Editing a nanobody against PilW

The target is the type IV pilus biogenesis/stability protein PilW from Flavobacterium.

Target sequence: MKTNLILTLILFCTLFLNSSYSQGSSRKTDYETSYNYALKLLINGDYDNSLVQINKSLKLNPTNADSYYVKGNIYEGKMDYQNALFNYKKAIQLNSNHIDATMKAAIIYGKMNDKPNACLYFKKACNLGNDDACTGYKRFCN

Starting nanobody, numbered sequentially along the chain: QVQLVETGGGLVQPGGSLRLSCTASGFFVSSSISTWYRQAPGKQRELVAVIISSSGRTNYTDSVRGRFTISRDNTKNMVYLQMNSLKPEDTAVYYCNVLHSDSWGQGTQVTVSS

Computed backbone of the complex, before any changes:
């Protein structure tokens, strides 16, 4: 009686742990598939379908800074600078050392005629080690 | 405005190797997503490889995965495509580009012939 209860609890616990582990592994794999497909669609200029795929990826991994960087590039391709900037800044929020997203934010602020913020983000990207950002800061902010 | 120059093409036998080079110049190129495309005669230009500069993340079309390697040298503003185990179906003009650029170089011819 007592031995059967302990074996039942152990079996139930191991099934629960295996299910959780398997689910976590599947989610990681699924997010990268949608991410890579979104990237391919973006590069081919299929922005609407790229958005569908990057949003699927973000549902499965909502804290991937590179996914927001890709999403920013999708909106930049659509010339939707407000949404491009929002997503680049989200990538920076998730990874404060995201050099490419920081530089992109500077460029988009420049395209929106927001010189103070463009210069702030050029300086930030320069300090992170982007030499083009250092050149951009000197060229547009002095 | 982005300017692109591709080099390193040539004639090779099946199983051979080539290393293509891409010089990209222009404002802000180092923050872009870099690409290699190819175009065989009578076919549409197709994506071959991509690299995201900040993360180093790469992706490849299935027909070249495991044989081709895209890489980048930020100090020289150069992008490379190492092509190993070349096959006749890899014969094409190869072009590099960066995302959101509508400019193209002349490309470099790769011919794989026995």
């Amino acid at each position: 009686m007592k031995t059967n209860l302990i074996l039942t609890l152990i079996l139930f616990c191991t099934l629960f742990l295996n299910s959780s582990y398997s689910q976590g592994s599947s989610r990681k794999t699924d997010y990268e598939t949608s991410y890579n497909y979104a990237l391919k669609l973006l590069i081919n200029g299929d922005y609407d379908n790229s958005l569908v795929q990057i949003n699927k990826s973000l549902k499965l991994n909502p804290t991937n800074a590179d996914s927001y960087y890709v999403k920013g590039n999708i909106y930049e391709g659509k010339m939707d600078y407000q949404n491009a900037l929002f997503n680049y800044k989200k990538a920076i929020q998730l990874n404060s050392n995201h050099i490419d997203a920081t530089m992109k934010a500077a460029i988009i602020y420049g395209k929106m005629n927001d010189k103070p913020n463009a210069c702030l983000y050029f300086k930030k990207a320069c300090n992170l080690g982007n030499d083009d950002a250092c050149t951009g800061y000197k060229r547009f902010c002095n | 405005q982005v300017q692109l120059v591709e080099t390193g093409g040539g004639l090779v036998q099946p199983g051979g190797s080539l290393r293509l080079s891409c010089t990209a110049s222009g404002f802000f190129v180092s923050s872009s997503i870099s690409t290699w495309y190819r175009q065989a005669p009578g076919k549409q230009r197709e994506l071959v490889a991509v690299i995201i500069s900040s993360s180093g993340r790469t992706n490849y079309t299935d027909s070249v995965r495991g044989r081709f390697t895209i890489s980048r040298d930020n100090t020289k503003n150069m992008v490379y495509l190492q092509m190993n185990s070349l096959k006749p179906e890899d014969t094409a003009v190869y072009y590099c580009n960066v995302l959101h650029s509508d400019s193209w170089g002349q490309g470099t011819q790769v011919t794989v012939s026995s």

All structures and binding outcomes here are computed estimates, and none has been measured.

1. What happens if we change the binder's Phe27 to Leu? This CDR1 ring rests against the target's Thr135, Gly136, Arg139 and Phe140. Prediction: binding stays about the same. Leu keeps only the contact with target Phe140, while binder Arg57 gains a salt bridge to target Glu32, which may offset the loss. We keep the starting design.

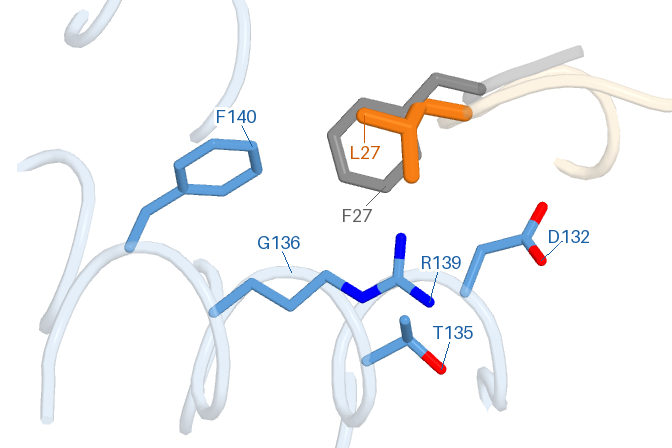
Phe27 to Leu near target Thr135, Gly136, Arg139 and Phe140, with the old side chain gray, the new one orange and target residues blue. Only one of the repeated predictions is pictured each time, with dashes for its possible hydrogen bonds; only those that persist from model to model count as bonds in the text.

2. How about Val50 to Gln in the binder's CDR2, where Val touches the target's helical residues Leu39 and Ile43? Prediction: the edit greatly diminishes binding. No reliable bound arrangement emerges, so we cannot inspect new contacts. A longer, polar side chain probably fits poorly against these hydrophobic residues. Val stays.

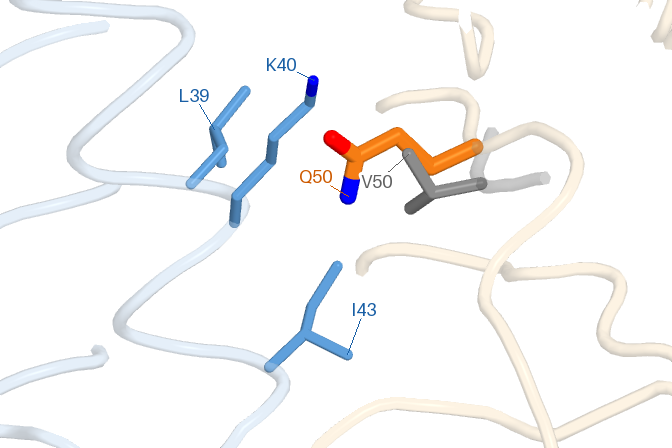
Val50 to Gln beside target Leu39, Lys40 and Ile43.

3. Suppose we change the binder's Ser54 to Tyr. What follows, given that this CDR2 serine touches target Asp100 and hydrogen bonds to it through both backbone and side chain? Prediction: Tyr boosts binding, and this variant becomes the best design so far. The backbone bond and packing remain, but the side-chain bond goes, as does binder Ile52's contact with target Leu39. The ring may cover more surface, though these contacts alone do not explain the gain.

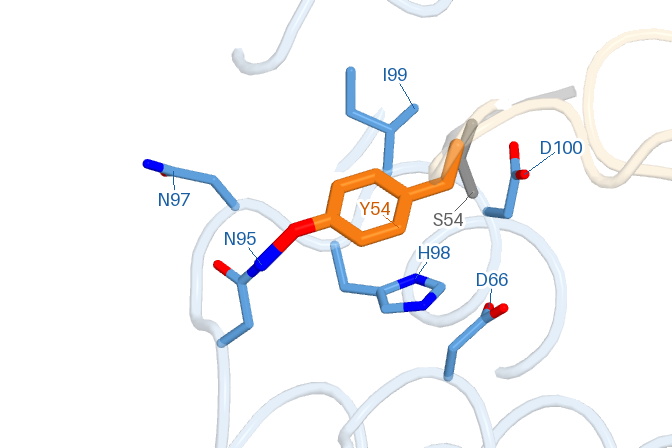
Ser54 to Tyr among target Asp66, Asn95, Asn97, His98 and Asp100.

4. With Tyr54 in place, what does Phe28 to Gln do in the binder's CDR1? The ring lies against target Ile107. Prediction: binding is essentially unchanged. Gln reaches Ile107 too, although binder Ser55 loses a hydrogen bond to target Asp66. The contact apparently does not require a ring. The edit is not kept.

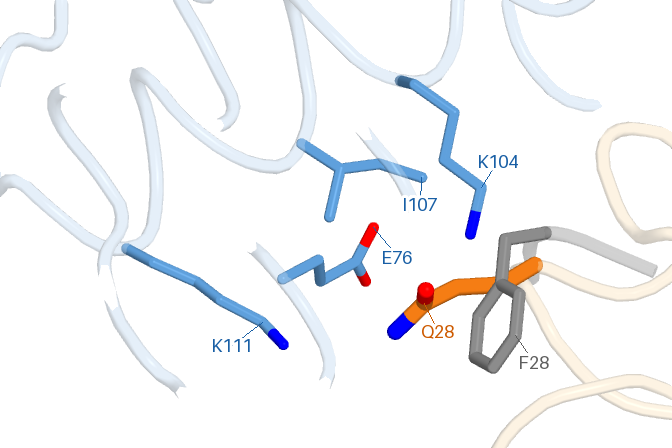
Phe28 to Gln near target Lys104 and Ile107.

5. The binder's Val29, in CDR1, only grazes target Asp132. What would you expect from Val29 to Gly? Prediction: binding is diminished, so Val remains. Gly makes the same marginal contact. Binder Tyr54 picks up target Asn97, but binder Ser31 loses its hydrogen bond to target Asn130. Glycine's flexibility may unsettle the loop that positions Ser31.

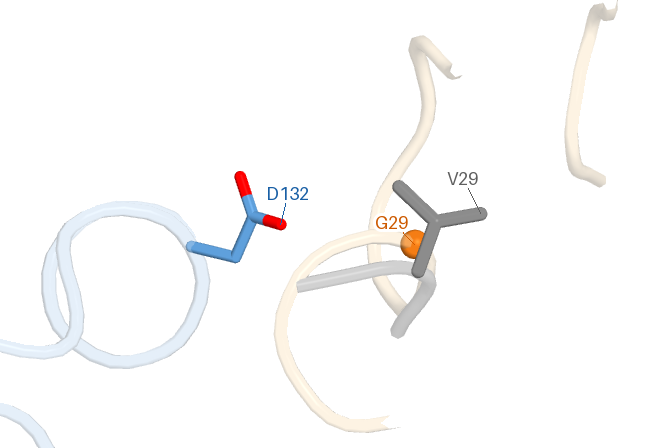
Val29 to Gly beside target Asp132.

6. Next, what about Ile52 to Phe in the binder's CDR2, where Ile leans on target Tyr69? Prediction: the ring diminishes binding. Phe touches target Leu39 as well as Tyr69, and binder Tyr54 and Asn59 gain interactions. However, binder Ser30 and Ser31 lose their hydrogen bonds to target Asn130, and Ser31 its backbone bond to Tyr69. The extra bulk may displace CDR1. We retain Ile.

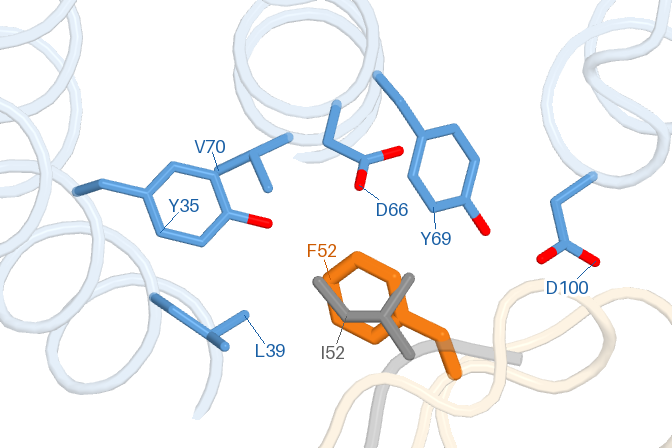
Ile52 to Phe near target Leu39, Tyr69 and Val70.

7. The binder's neighboring Ser53 now makes only glancing contact with target Asp100. How does Ser53 to Asn fare? Prediction: this edit diminishes binding and is dropped. Asn comes no closer to a firm contact. The binder's framework gains packing on target Lys40 and Ile43, while its CDR1 loses packing on target Gly136 and a hydrogen bond to target Asn130. This suggests a small shift of the whole binder.

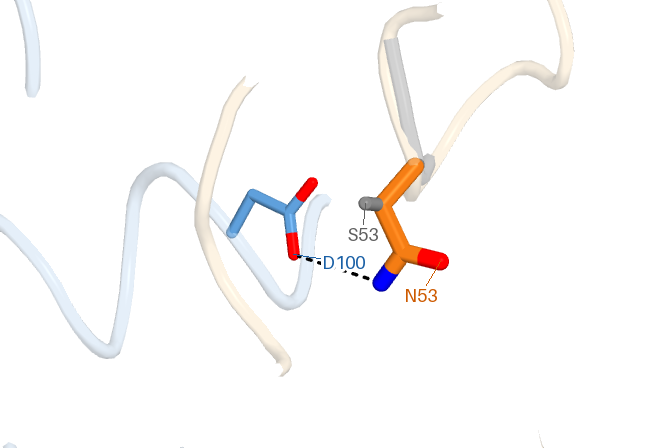
Ser53 to Asn beside target Asp100.

8. Back at the binder ring that meets target Ile107, what does Phe28 to Leu bring? Prediction: diminished binding, so Phe stays. Leu still touches Ile107, but binder Ser30 and Ser31 both lose hydrogen bonds to target Asn130. Since polar Gln was tolerated, the branched shape of Leu is a likelier culprit than any change in hydrophobicity.

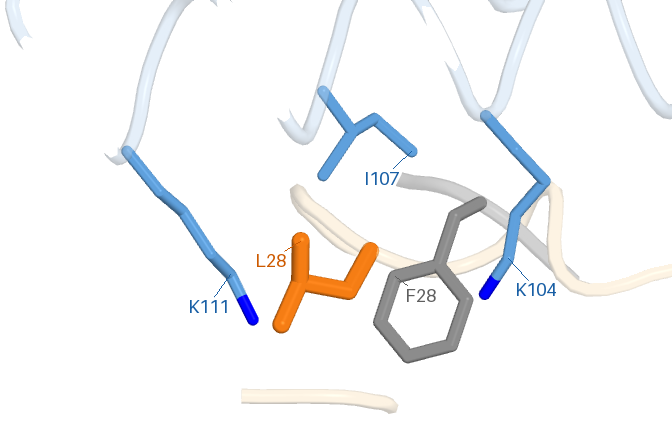
Phe28 to Leu near target Lys104, Ile107 and Lys111.

9. What if the binder's Ser30, which hydrogen bonds from CDR1 to target Asn130 and Asp132, becomes Tyr? Prediction: Ser30 to Tyr diminishes binding. Tyr bonds to target Asp100 and lies against target Met103 instead. Binder Ile52 regains target Leu39, but binder Ser31, Asn59 and Leu99 each lose an interaction. The ring seems too large for the serine's niche, and we discard it.

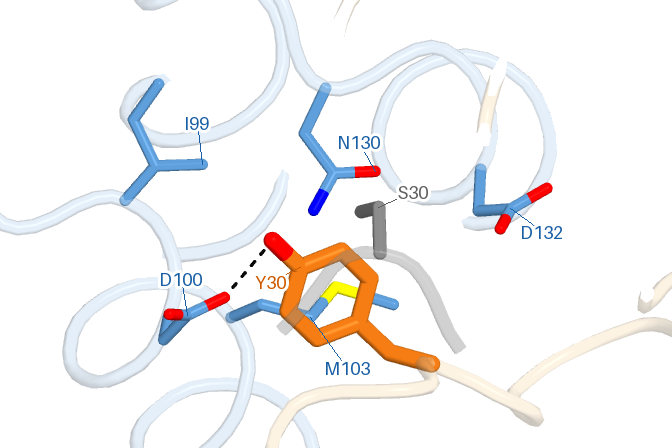
Ser30 to Tyr, with the old binder overlaid on the new pose, near target Asp100, Met103, Asn130 and Asp132.

10. The binder's Arg57, in CDR2, lies against target Tyr35. Where does Arg57 to His take us? Prediction: binding gets a boost, giving a new best design so far. His keeps the Tyr35 contact and adds a hydrogen bond to target Asn36, while binder Tyr54 gains contact with target Asn97. A compact, polar ring plausibly serves both helix residues better than a long, flexible chain.

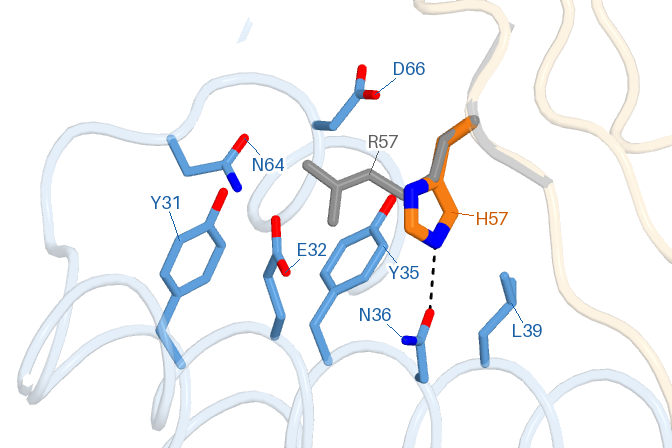
Arg57 to His near target Tyr35 and Asn36.

11. Carrying Tyr54 and His57, the binder now touches target Gly136 with Phe27. What comes of Phe27 to Val? Prediction: Val diminishes binding and is rejected. It makes no consistent contact with the target. Binder Phe28 moves from target Ile107 to Asp132, and binder Leu99 loses target Ile43, among other shifts. Leu was tolerated earlier, so Val may simply be too short.

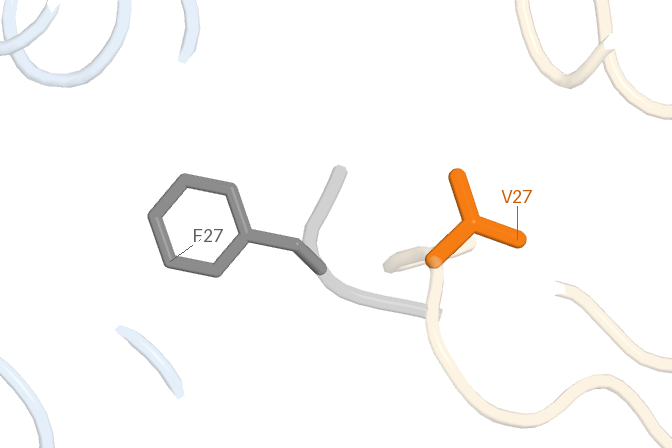
Phe27 to Val, with the old binder overlaid on the new pose and no target residue near enough to draw.

12. And Phe28 to Met, again at the binder position facing target Ile107? Prediction: there is little effect on binding. Met touches Ile107 and also target Lys104. Like Gln, it is flexible and unbranched near the backbone, which may let it adapt where Leu could not. We stay with Phe.

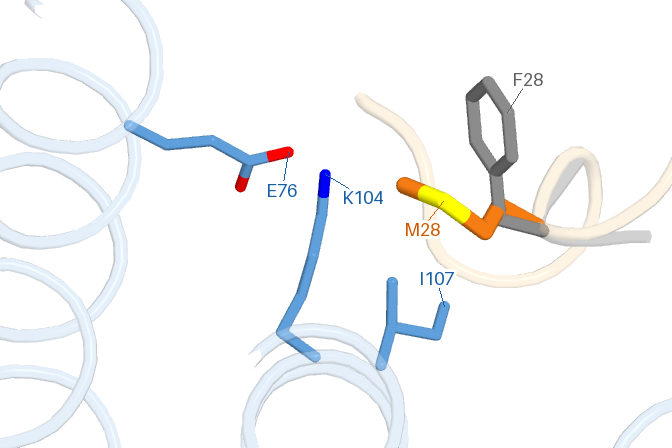
Phe28 to Met near target Lys104 and Ile107.

13. By now the binder's Tyr54 hydrogen bonds to target Asn95, rests on Asn97, His98 and Asp100, and keeps its backbone bond to Asp100. What does Tyr54 to Trp change? Prediction: binding holds about level. Trp spreads onto target Asp66 and Ile99, and trades the Asn95 bond for one to the backbone of Asn97. Either ring seems to cover this mostly loop surface adequately, so Tyr remains.

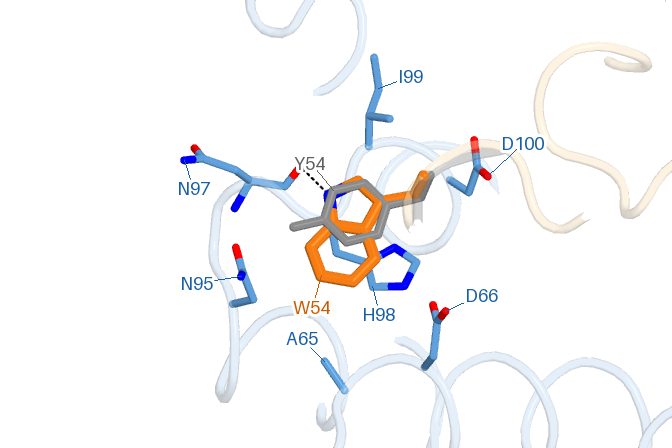
Tyr54 to Trp among target Asp66, Asn95, Asn97, His98, Ile99 and Asp100.

14. In the binder's CDR3, Leu99 nestles against target Leu42, Ile43 and Asn73. What is your guess for Leu99 to Tyr? Prediction: the swap diminishes binding. Tyr keeps the two hydrophobic partners but loses Asn73, and binder His100 loses its hydrogen bond to that residue's backbone. The larger ring may nudge CDR3 away from the helix. Leu is kept.

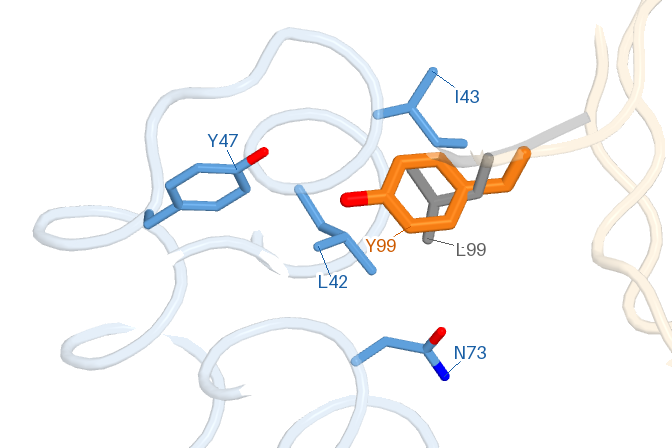
Leu99 to Tyr near target Leu42, Ile43 and Asn73.

15. The binder's Ser31 touches target Asp100 and Met103, and its backbone hydrogen bonds to target Tyr69. What results from Ser31 to Val? Prediction: binding neither rises nor falls appreciably. Val preserves all three interactions, suggesting that the hydroxyl is dispensable in this design. The best design so far is unchanged.

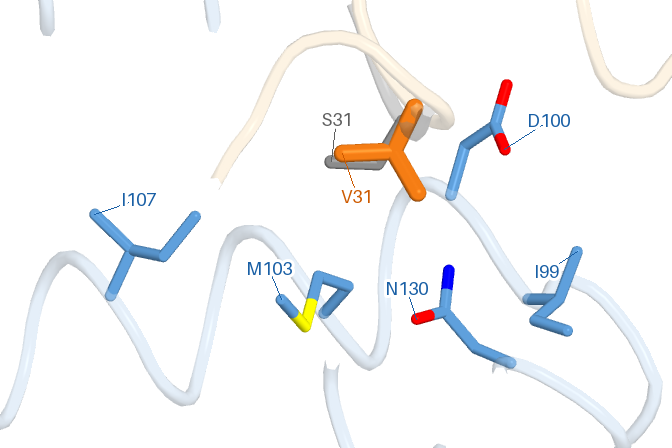
Ser31 to Val near target Asp100 and Met103.

16. What about His100 to Phe in the binder's CDR3? His touches target Glu76 and hydrogen bonds to both the side chain and backbone of target Asn73. Prediction: Phe boosts binding, and we keep it. The hydrogen bonds vanish, but the ring settles against target Tyr47, Asn73, Glu76 and Gly77. Broader packing on these helices apparently outweighs bonds that water could also supply.

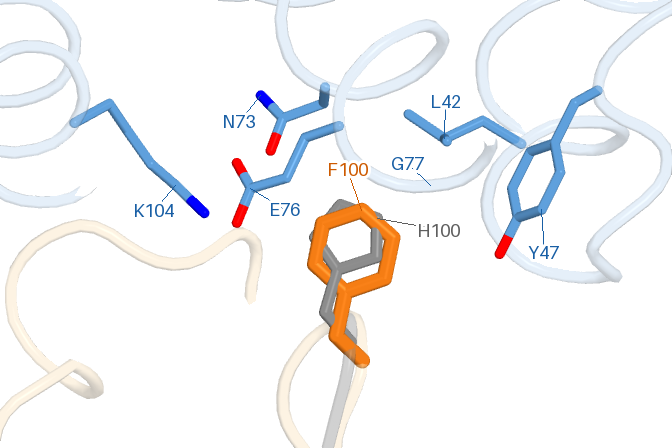
His100 to Phe among target Tyr47, Asn73, Glu76 and Gly77.

The best design overall combines Ser54 to Tyr, Arg57 to His and His100 to Phe. It has a confidently modelled interface and is predicted to bind far better than the starting nanobody.

Final sequence: QVQLVETGGGLVQPGGSLRLSCTASGFFVSSSISTWYRQAPGKQRELVAVIISYSGHTNYTDSVRGRFTISRDNTKNMVYLQMNSLKPEDTAVYYCNVLFSDSWGQGTQVTVSS

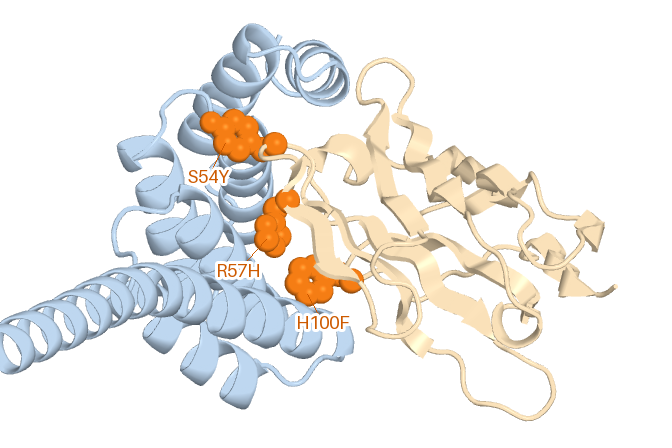
The final complex, with the target pale blue, the binder pale orange and side chains that differ from the start shown as orange spheres.

So what does PilW want from a binder? The predictions favor compact hydrophobic side chains at binder positions 50, 52 and 99, covering target Leu39, Leu42, Ile43 and Tyr69. Around them they favor rings: Tyr or Trp at binder position 54 over the target's Asn95 to Asp100 stretch, His at 57 beside target Tyr35 and Asn36, and Phe at 100 against target Tyr47 and Gly77.

In the binder's CDR1, they favor a small hydrogen-bonding residue at 30 for target Asn130 and Asp132, Ser or Val at 31 with its backbone bonded to target Tyr69, Phe or Leu at 27, and Phe, Met or Gln at 28. They weigh most heavily against polar Gln at binder position 50. They also argue against aromatic bulk at 30, 52 and 99, and against Val at 27, Leu at 28, Gly at 29 and Asn at 53, edits that each disturb contacts beyond their own position.